The surface of the probable metallophosphoesterase YsnB that this nanobody covered had two neighbouring parts. One was a largely polar loop running into a helix, and the other was a patch of strands and loops with several hydrophobic side chains.

The target sequence was: MNVLIISDSHGLEEELQTIAKRHEAEVDLMIHCGDSELETRHPALEPYAVVKGNCDFAGDFKDELLLTAGSRKILVTHGHLHGIKQTLLNVYYRAEELGADVICFGHSHIAGSEVLRGKLMINPGSIRLPRVRRTESYAILTLENDAATVRFYDQAGNEIEDLQNRVTL

The starting nanobody was: EVQLVESGGGLVQAGGSLRLSCAASGFTVSDYTMGWYRQAPGKQRVVVASIDDDGDTNYANSVKGRFTISRDNAKNTVYLQMNSLKPEDTAVYYCARKDYGFLPIIDSWGQGTQVTVSS

The two are predicted to dock like this:
Amino acid sequence: MNVLIISDSHGLEEELQTIAKRHEAEVDLMIHCGDSELETRHPALEPYAVVKGNCDFAGDFKDELLLTAGSRKILVTHGHLHGIKQTLLNVYYRAEELGADVICFGHSHIAGSEVLRGKLMINPGSIRLPRVRRTESYAILTLENDAATVRFYDQAGNEIEDLQNRVTL
Amino acid sequence: EVQLVESGGGLVQAGGSLRLSCAASGFTVSDYTMGWYRQAPGKQRVVVASIDDDGDTNYANSVKGRFTISRDNAKNTVYLQMNSLKPEDTAVYYCARKDYGFLPIIDSWGQGTQVTVSS
């Protein structure tokens, strides 16, 4: 089970389509964690399950999605409503209420992944306005039984190897 | 060198008010999530309030409606306005900076200022 995760694209169109096409044969699900700044039916968003970010004023996106990926549940939210710049505990508790094993969020533009109290937290970073690292990024989550691997890629599709994370769930 | 210096603590009667200040040097407060924490005698240090780089705030339930975190970017200073103080607010109050990374982890503490609320 392979999941493409992108976020905080802030008006990019062609780049979203290029990335989706690059991986369409290898991924089973594509997620956009918000701040696309495009309207809901925009063609660039067509391959993605999209949530509302704090900069999304057009469209009627939902604030959160709960997606099934094999035997796992993935909570998708932008994170601004959960204060993720201050703590990950609020979004953790939301995921616990919903029975999610994986949380995908954005908002901070800081790429990374970590297990927090048995839940895998993923921020793909920003494909337009990265923070901390100056490389635009997106992620691919691979779920296999009890193992999860998070790989990060730059906009050209080259792996950012020092961000790779392999965990047991 | 990152430094956080708290001031404004003291003795106050229940129902009174205090304003704590955290003067920061070595970094810009508006680039980070800043927080106030407190430690009562024999207790763990716990979060009271935080303010992130966008200015969004968060409060512990025990202080909501009574305490306000704010900052003055020109003075590079974070404040905690404490109103309607109760004896259970008696603690050492610490200013803290969170690392600007994927996990918002505290990487710097001030030395603390004592607040004592008499009944």

All structures and effects on binding described here came from computational prediction, not from experiment. Residues were numbered sequentially along each chain, not by an antibody scheme. Each candidate was made from the best design so far, called the parent sequence, and replaced it only if predicted to be better.

At the start, binder T33 in CDR1, S50, D52 and D56 in CDR2, and K98 and P104 in CDR3 surrounded target Q86. Binder D53 and D54 formed salt bridges with target K85, and D53 also reached target R131. In CDR3, F102 lay against the strand patch, with Y100 and L103 making contacts nearby.

The predicted interface for N58->L/K98->L was likely better than that of the starting design. Binder N58 had only grazed target Q86 and N90, whereas L58 packed against Q86. Binder L98 also packed there, replacing the lysine's hydrogen bond to the Q86 backbone. Binder D52 and D56 lost their hydrogen bonds to that glutamine too, so nonpolar packing apparently outweighed the lost polar contacts. Both edits were carried forward.

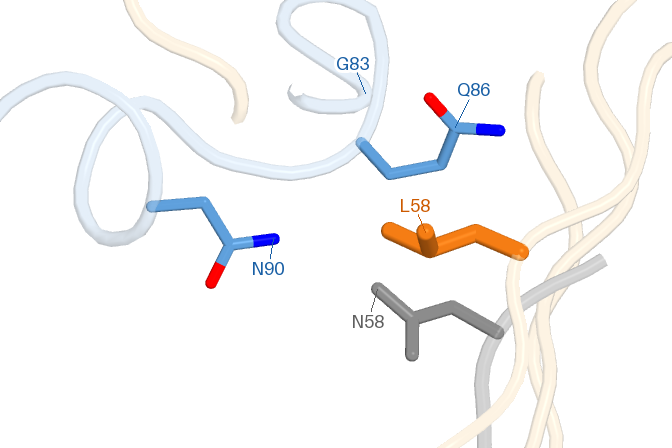
Edit N58->L is shown with the old side chain in gray, the new one in orange, and target G83, Q86 and N90 in blue. The close-ups each come from a single predicted structure, whose polar contacts are dashed; only those that persist from model to model count as bonds in the text.

The modeled complex suggested that L98->N/P104->K greatly loosened binding versus the parent sequence. Binder L98 had rested on target Q86, and binder P104 along target K85 to L88. The candidate could not be placed reliably. Losing the rigid proline may have unsettled CDR3, although the two edits could not be separated.

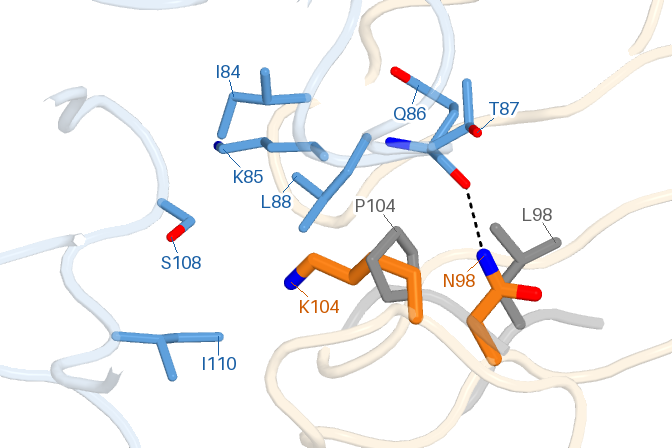
Edits P104->K and L98->N are shown with target I84 to L88, S108 and I110.

Per the model, binding after T33->S/P104->E moved sharply downward. Binder T33 had hydrogen-bonded to the backbone of target K85 and packed on Q86. No dependable pose emerged. Serine kept a hydroxyl, while glutamate put a flexible, charged chain in place of the proline ring, a much bigger chemical change.

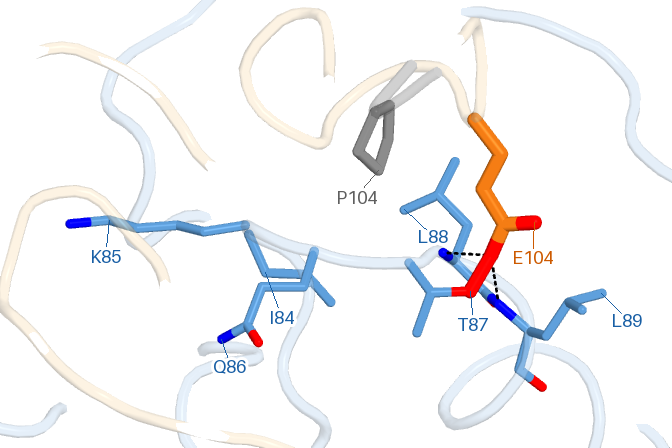
Edit P104->E is shown beside target I84 to L89.

Following D52->R/L58->P, the target was expected to be bound far worse than by the parent sequence. Binder D52 had touched target K85, and binder L58 had covered target Q86. The new arrangement was uncertain, but arginine may have repelled the lysine, and proline may have distorted the binder's backbone.

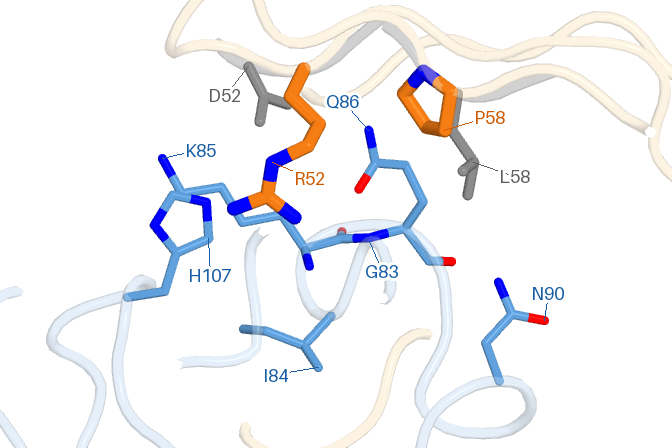
Edits D52->R and L58->P are laid onto the earlier pose, beside target G83 to Q86, N90 and H107.

For L98->F/F102->T, the computed interface was likely far worse than the parent's. Binder F102 had contacted target F105, G112, S113, E114, M121 and N123, a surface that threonine was probably too small to cover. A ring at binder position 98 might also have crowded target Q86. Without a trustworthy pose, neither explanation could be checked.

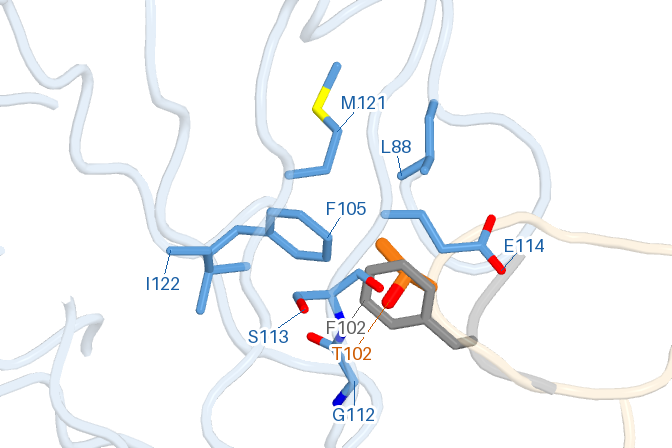
Edit F102->T is shown with target L88, F105, G112 to E114, M121 and I122.

The model suggested that S30->G/P104->S weakened binding severely. Binder S30 had made no consistent contact, which hinted at the loss of the proline against the target loop. However, glycine could also have loosened CDR1, and the pose was too uncertain to settle the question.

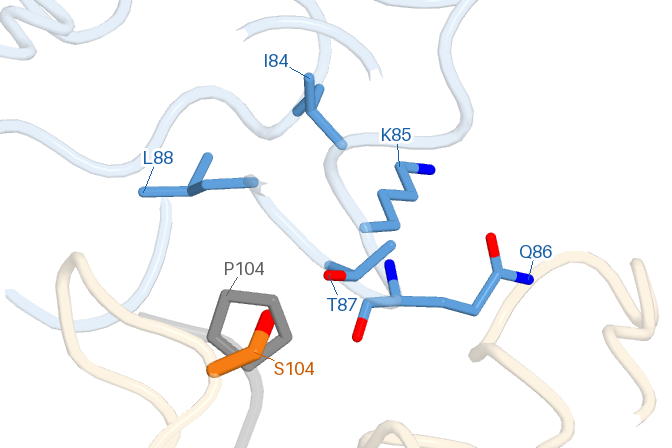
Edit P104->S is shown beside target I84 to L88.

Predicted binding after Y100->L moved upward relative to the parent sequence. The tyrosine had packed against target I110, R131 and V132 and hydrogen-bonded to R131, while leucine only brushed I110 and V132. Elsewhere, binder D56 regained its backbone hydrogen bond to target Q86 and binder F102 reached target I122, though binder P104 left target K85. The smaller side chain perhaps let the loops settle better. This edit was carried forward.

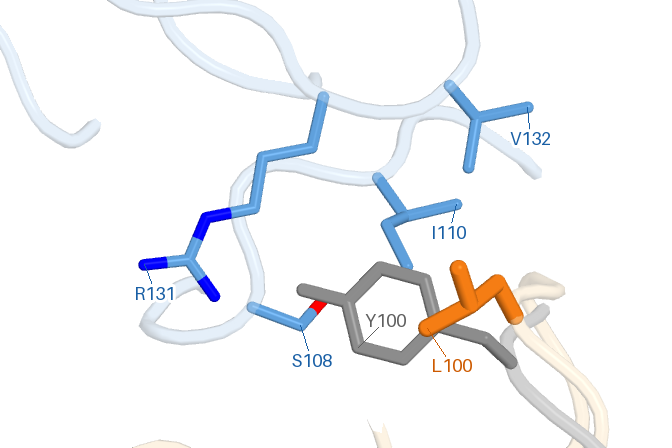
Edit Y100->L is shown with target S108, I110, R131 and V132.

Following G101->Y, the target was expected to be bound about as well as by the parent sequence. Glycine had skimmed target I110, whereas tyrosine hydrogen-bonded to target E114. Binder F102 exchanged target I122 for I110, and binder L103 gained target M121. The new contacts apparently brought no net benefit, and glycine stayed.

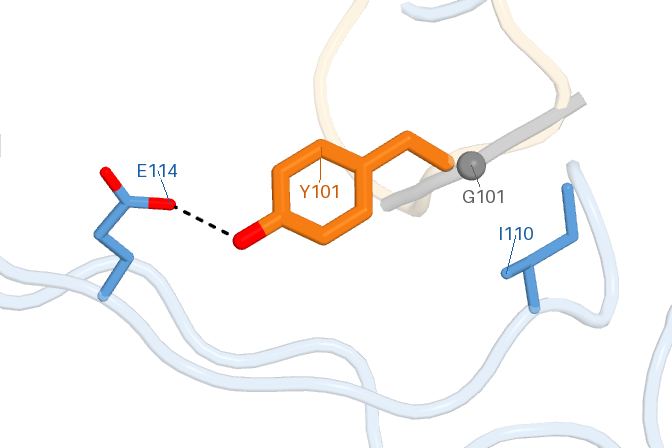
Edit G101->Y is shown with target I110 and E114.

The predicted interface for S50->Q/P104->S was likely much poorer than the parent's. Binder S50 had sat against target Q86, where a longer side chain might not have fitted, and no reliable complex was obtained. Every candidate lacking binder P104 had fared badly, although each carried a second edit.

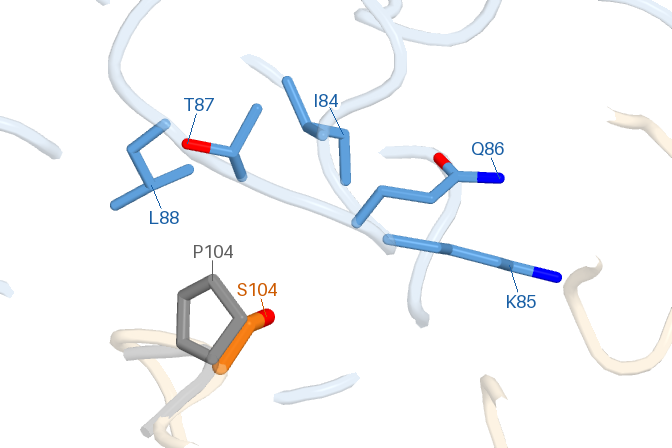
Edit P104->S is drawn against target I84 to L88.

The modeled complex suggested that T57->I/L58->D loosened binding. Binder position 57 lost its faint contact with target Q86, while position 58 traded packing on target G83 and Q86 for a hydrogen bond to H107. Salt bridges were rearranged, and binder T33 lost its hold on target K85 and Q86. The new polar contacts seemingly did not repay this shift.

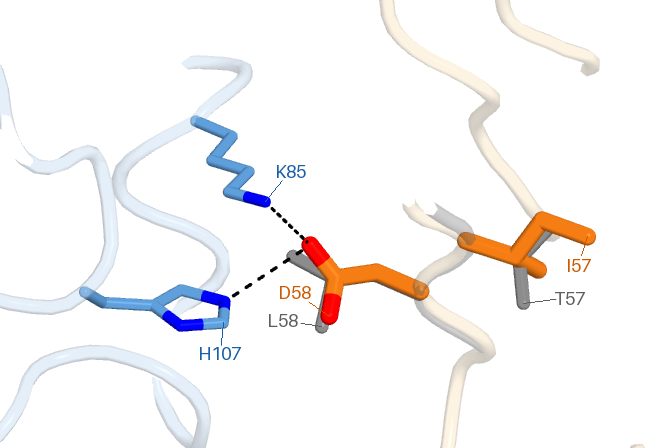
Edits L58->D and T57->I are shown with target K85 and H107, the old binder laid onto the new pose.

Per the model, binding after T33->E/F102->M fell steeply, and the binder's position became uncertain. Glutamate may have been too long to keep the threonine's hydrogen bond to the target K85 backbone. Methionine was hydrophobic, but lacked the flat ring that had lain across the target's strands.

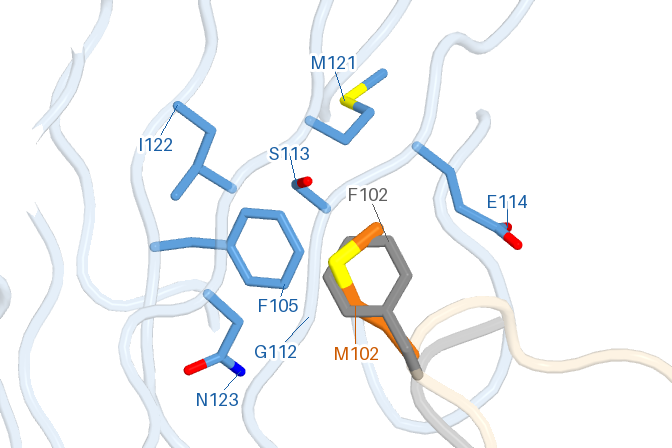
Edit F102->M is shown with target F105, G112 to E114, and M121 to N123.

Following I51->D, the target was expected to be bound worse than by the parent sequence. Both residues only grazed target Q86, and binder P104 even regained target K85, so the contacts did not explain the result. This isoleucine usually faces a nanobody's core, where a charge could have disturbed the support for CDR2.

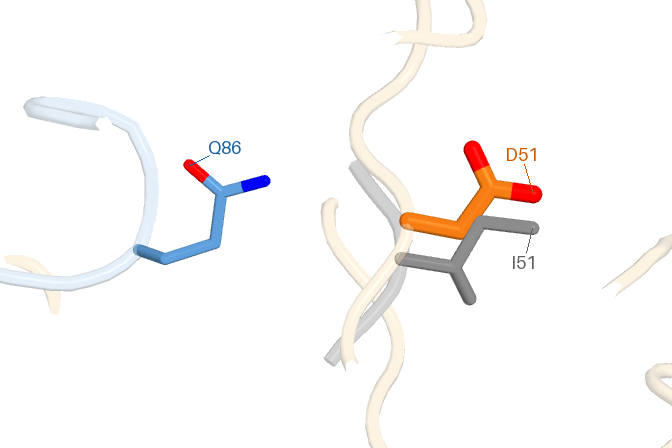
Edit I51->D is shown near target Q86.

For L98->R/L103->F, the computed interface was likely far worse than the parent's. Binder R98 still packed on target Q86 and added a hydrogen bond to its backbone. Binder F103 kept target L88 but exchanged E114 for L116, and neighbouring binder F102 lost target I122. These modest changes hardly accounted for the drop, though burying a charge or crowding CDR3 might have contributed.

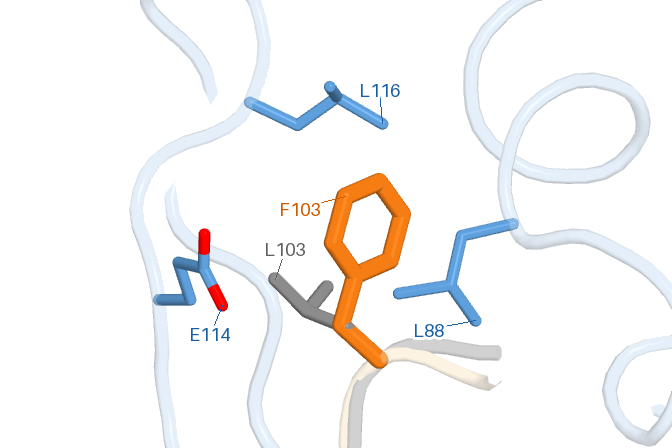
Edit L103->F is shown with target L88, E114 and L116.

The model suggested that L58->N/L98->N loosened binding. Binder N58 gave up the leucine's packing and merely brushed target H80 and G83. Binder N98, Y37 and S50 gained hydrogen bonds to target Q86, and binder D52 a salt bridge to target K85, while binder T33 and D56 lost their hydrogen bonds. Again the leucine pair seemed to suit this loop better than polar residues did.

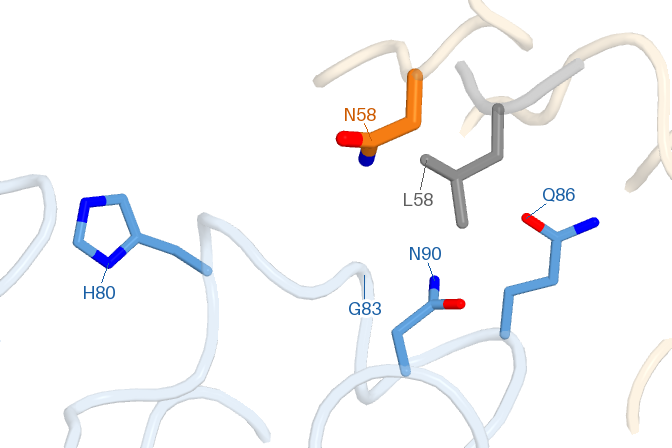
Edit L58->N is shown with target H80, G83, Q86 and N90.

Predicted binding after D52->E/G101->L moved downward. Binder L101, like glycine, scarcely met target I110. The longer binder E52 kept target K85 and reached H107 with a hydrogen bond, but binder T33 and D56 lost their contacts with the target loop. Reaching the histidine may have pulled the binder out of place.

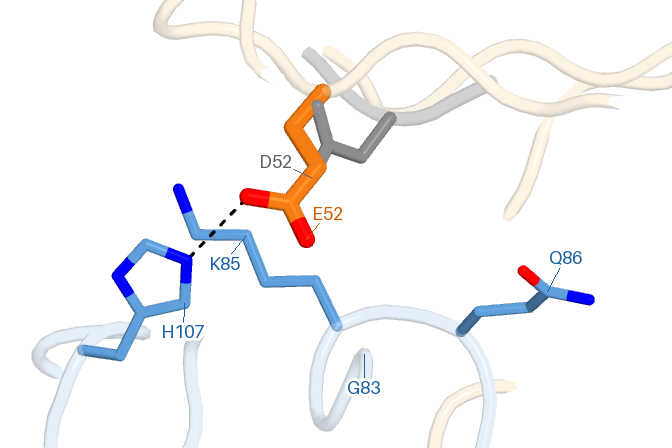
Edit D52->E is shown with target G83, K85, Q86 and H107.

Following T57->V/F102->W, the target was expected to be bound far worse than by the parent sequence. Binder position 57 remained at the margin of target Q86. Tryptophan kept much of the strand patch and added target I110, but lost I122 and N123. The larger ring perhaps could not sit as deeply as phenylalanine.

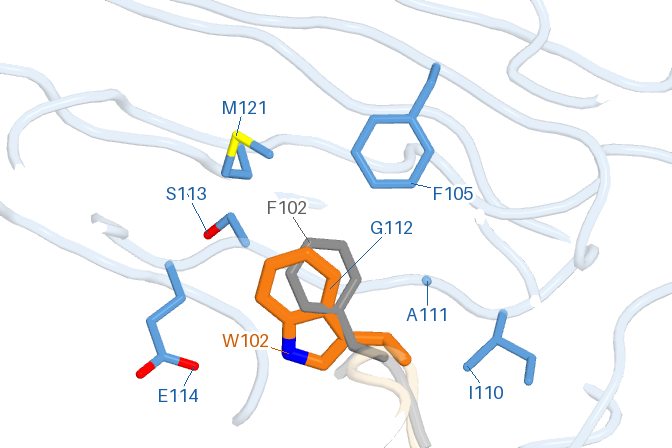
Edit F102->W is shown with target F105, I110 to E114, and M121.

The predicted interface for T33->S/D56->N was likely better than the parent's. Binder S33 kept the hydrogen bond to the target K85 backbone but no longer packed on Q86, and binder N56 kept its backbone hydrogen bond to that glutamine. Binder S50 gained hydrogen bonds to target Q86, and binder P104 regained target K85. Removing a methyl group and a charge may have let Q86 settle closer to CDR2. Both edits were carried forward, and the tolerance of serine suggested that P104->E had driven the earlier loss.

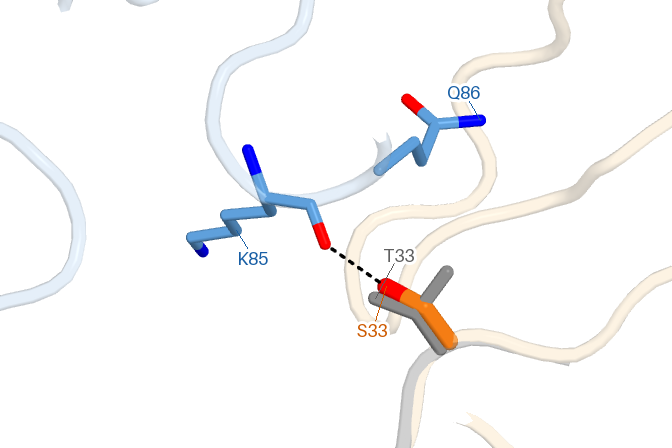
Edit T33->S is shown with target K85 and Q86.

That candidate was the best overall, combining T33->S/D56->N/N58->L/K98->L/Y100->L. It was predicted to bind far better than the starting design, with moderate confidence in its interface.

Its sequence was: EVQLVESGGGLVQAGGSLRLSCAASGFTVSDYSMGWYRQAPGKQRVVVASIDDDGNTLYANSVKGRFTISRDNAKNTVYLQMNSLKPEDTAVYYCARLDLGFLPIIDSWGQGTQVTVSS

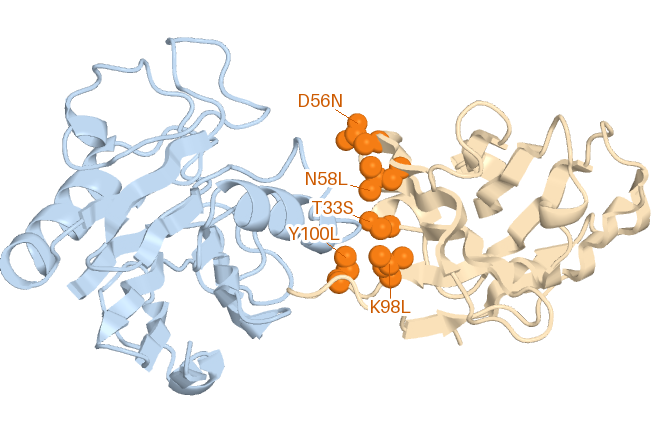
The final complex is shown with the target in pale blue, the binder in pale orange, and the changed side chains as orange spheres.

The predictions favored a binder that enclosed target Q86 and covered the adjacent strands. Around Q86, they preferred leucines at binder positions 58 and 98, with small polar residues at 33, 50 and 56 supplying hydrogen bonds. Binder aspartates at 52 to 54 faced target K85, and D53 also paired with target R131. In CDR3, the favored set was phenylalanine at 102 on the strands, leucine at 103 against target L88, proline at 104 along the loop, and leucine rather than tyrosine at 100.

The predictions disfavored candidates that replaced binder F102 or P104, lengthened the side chains at 33, 50 or 52, or put a charge at 51, 58 or 98, although most of that evidence came from paired edits. Extra hydrogen bonds did not by themselves improve predicted binding.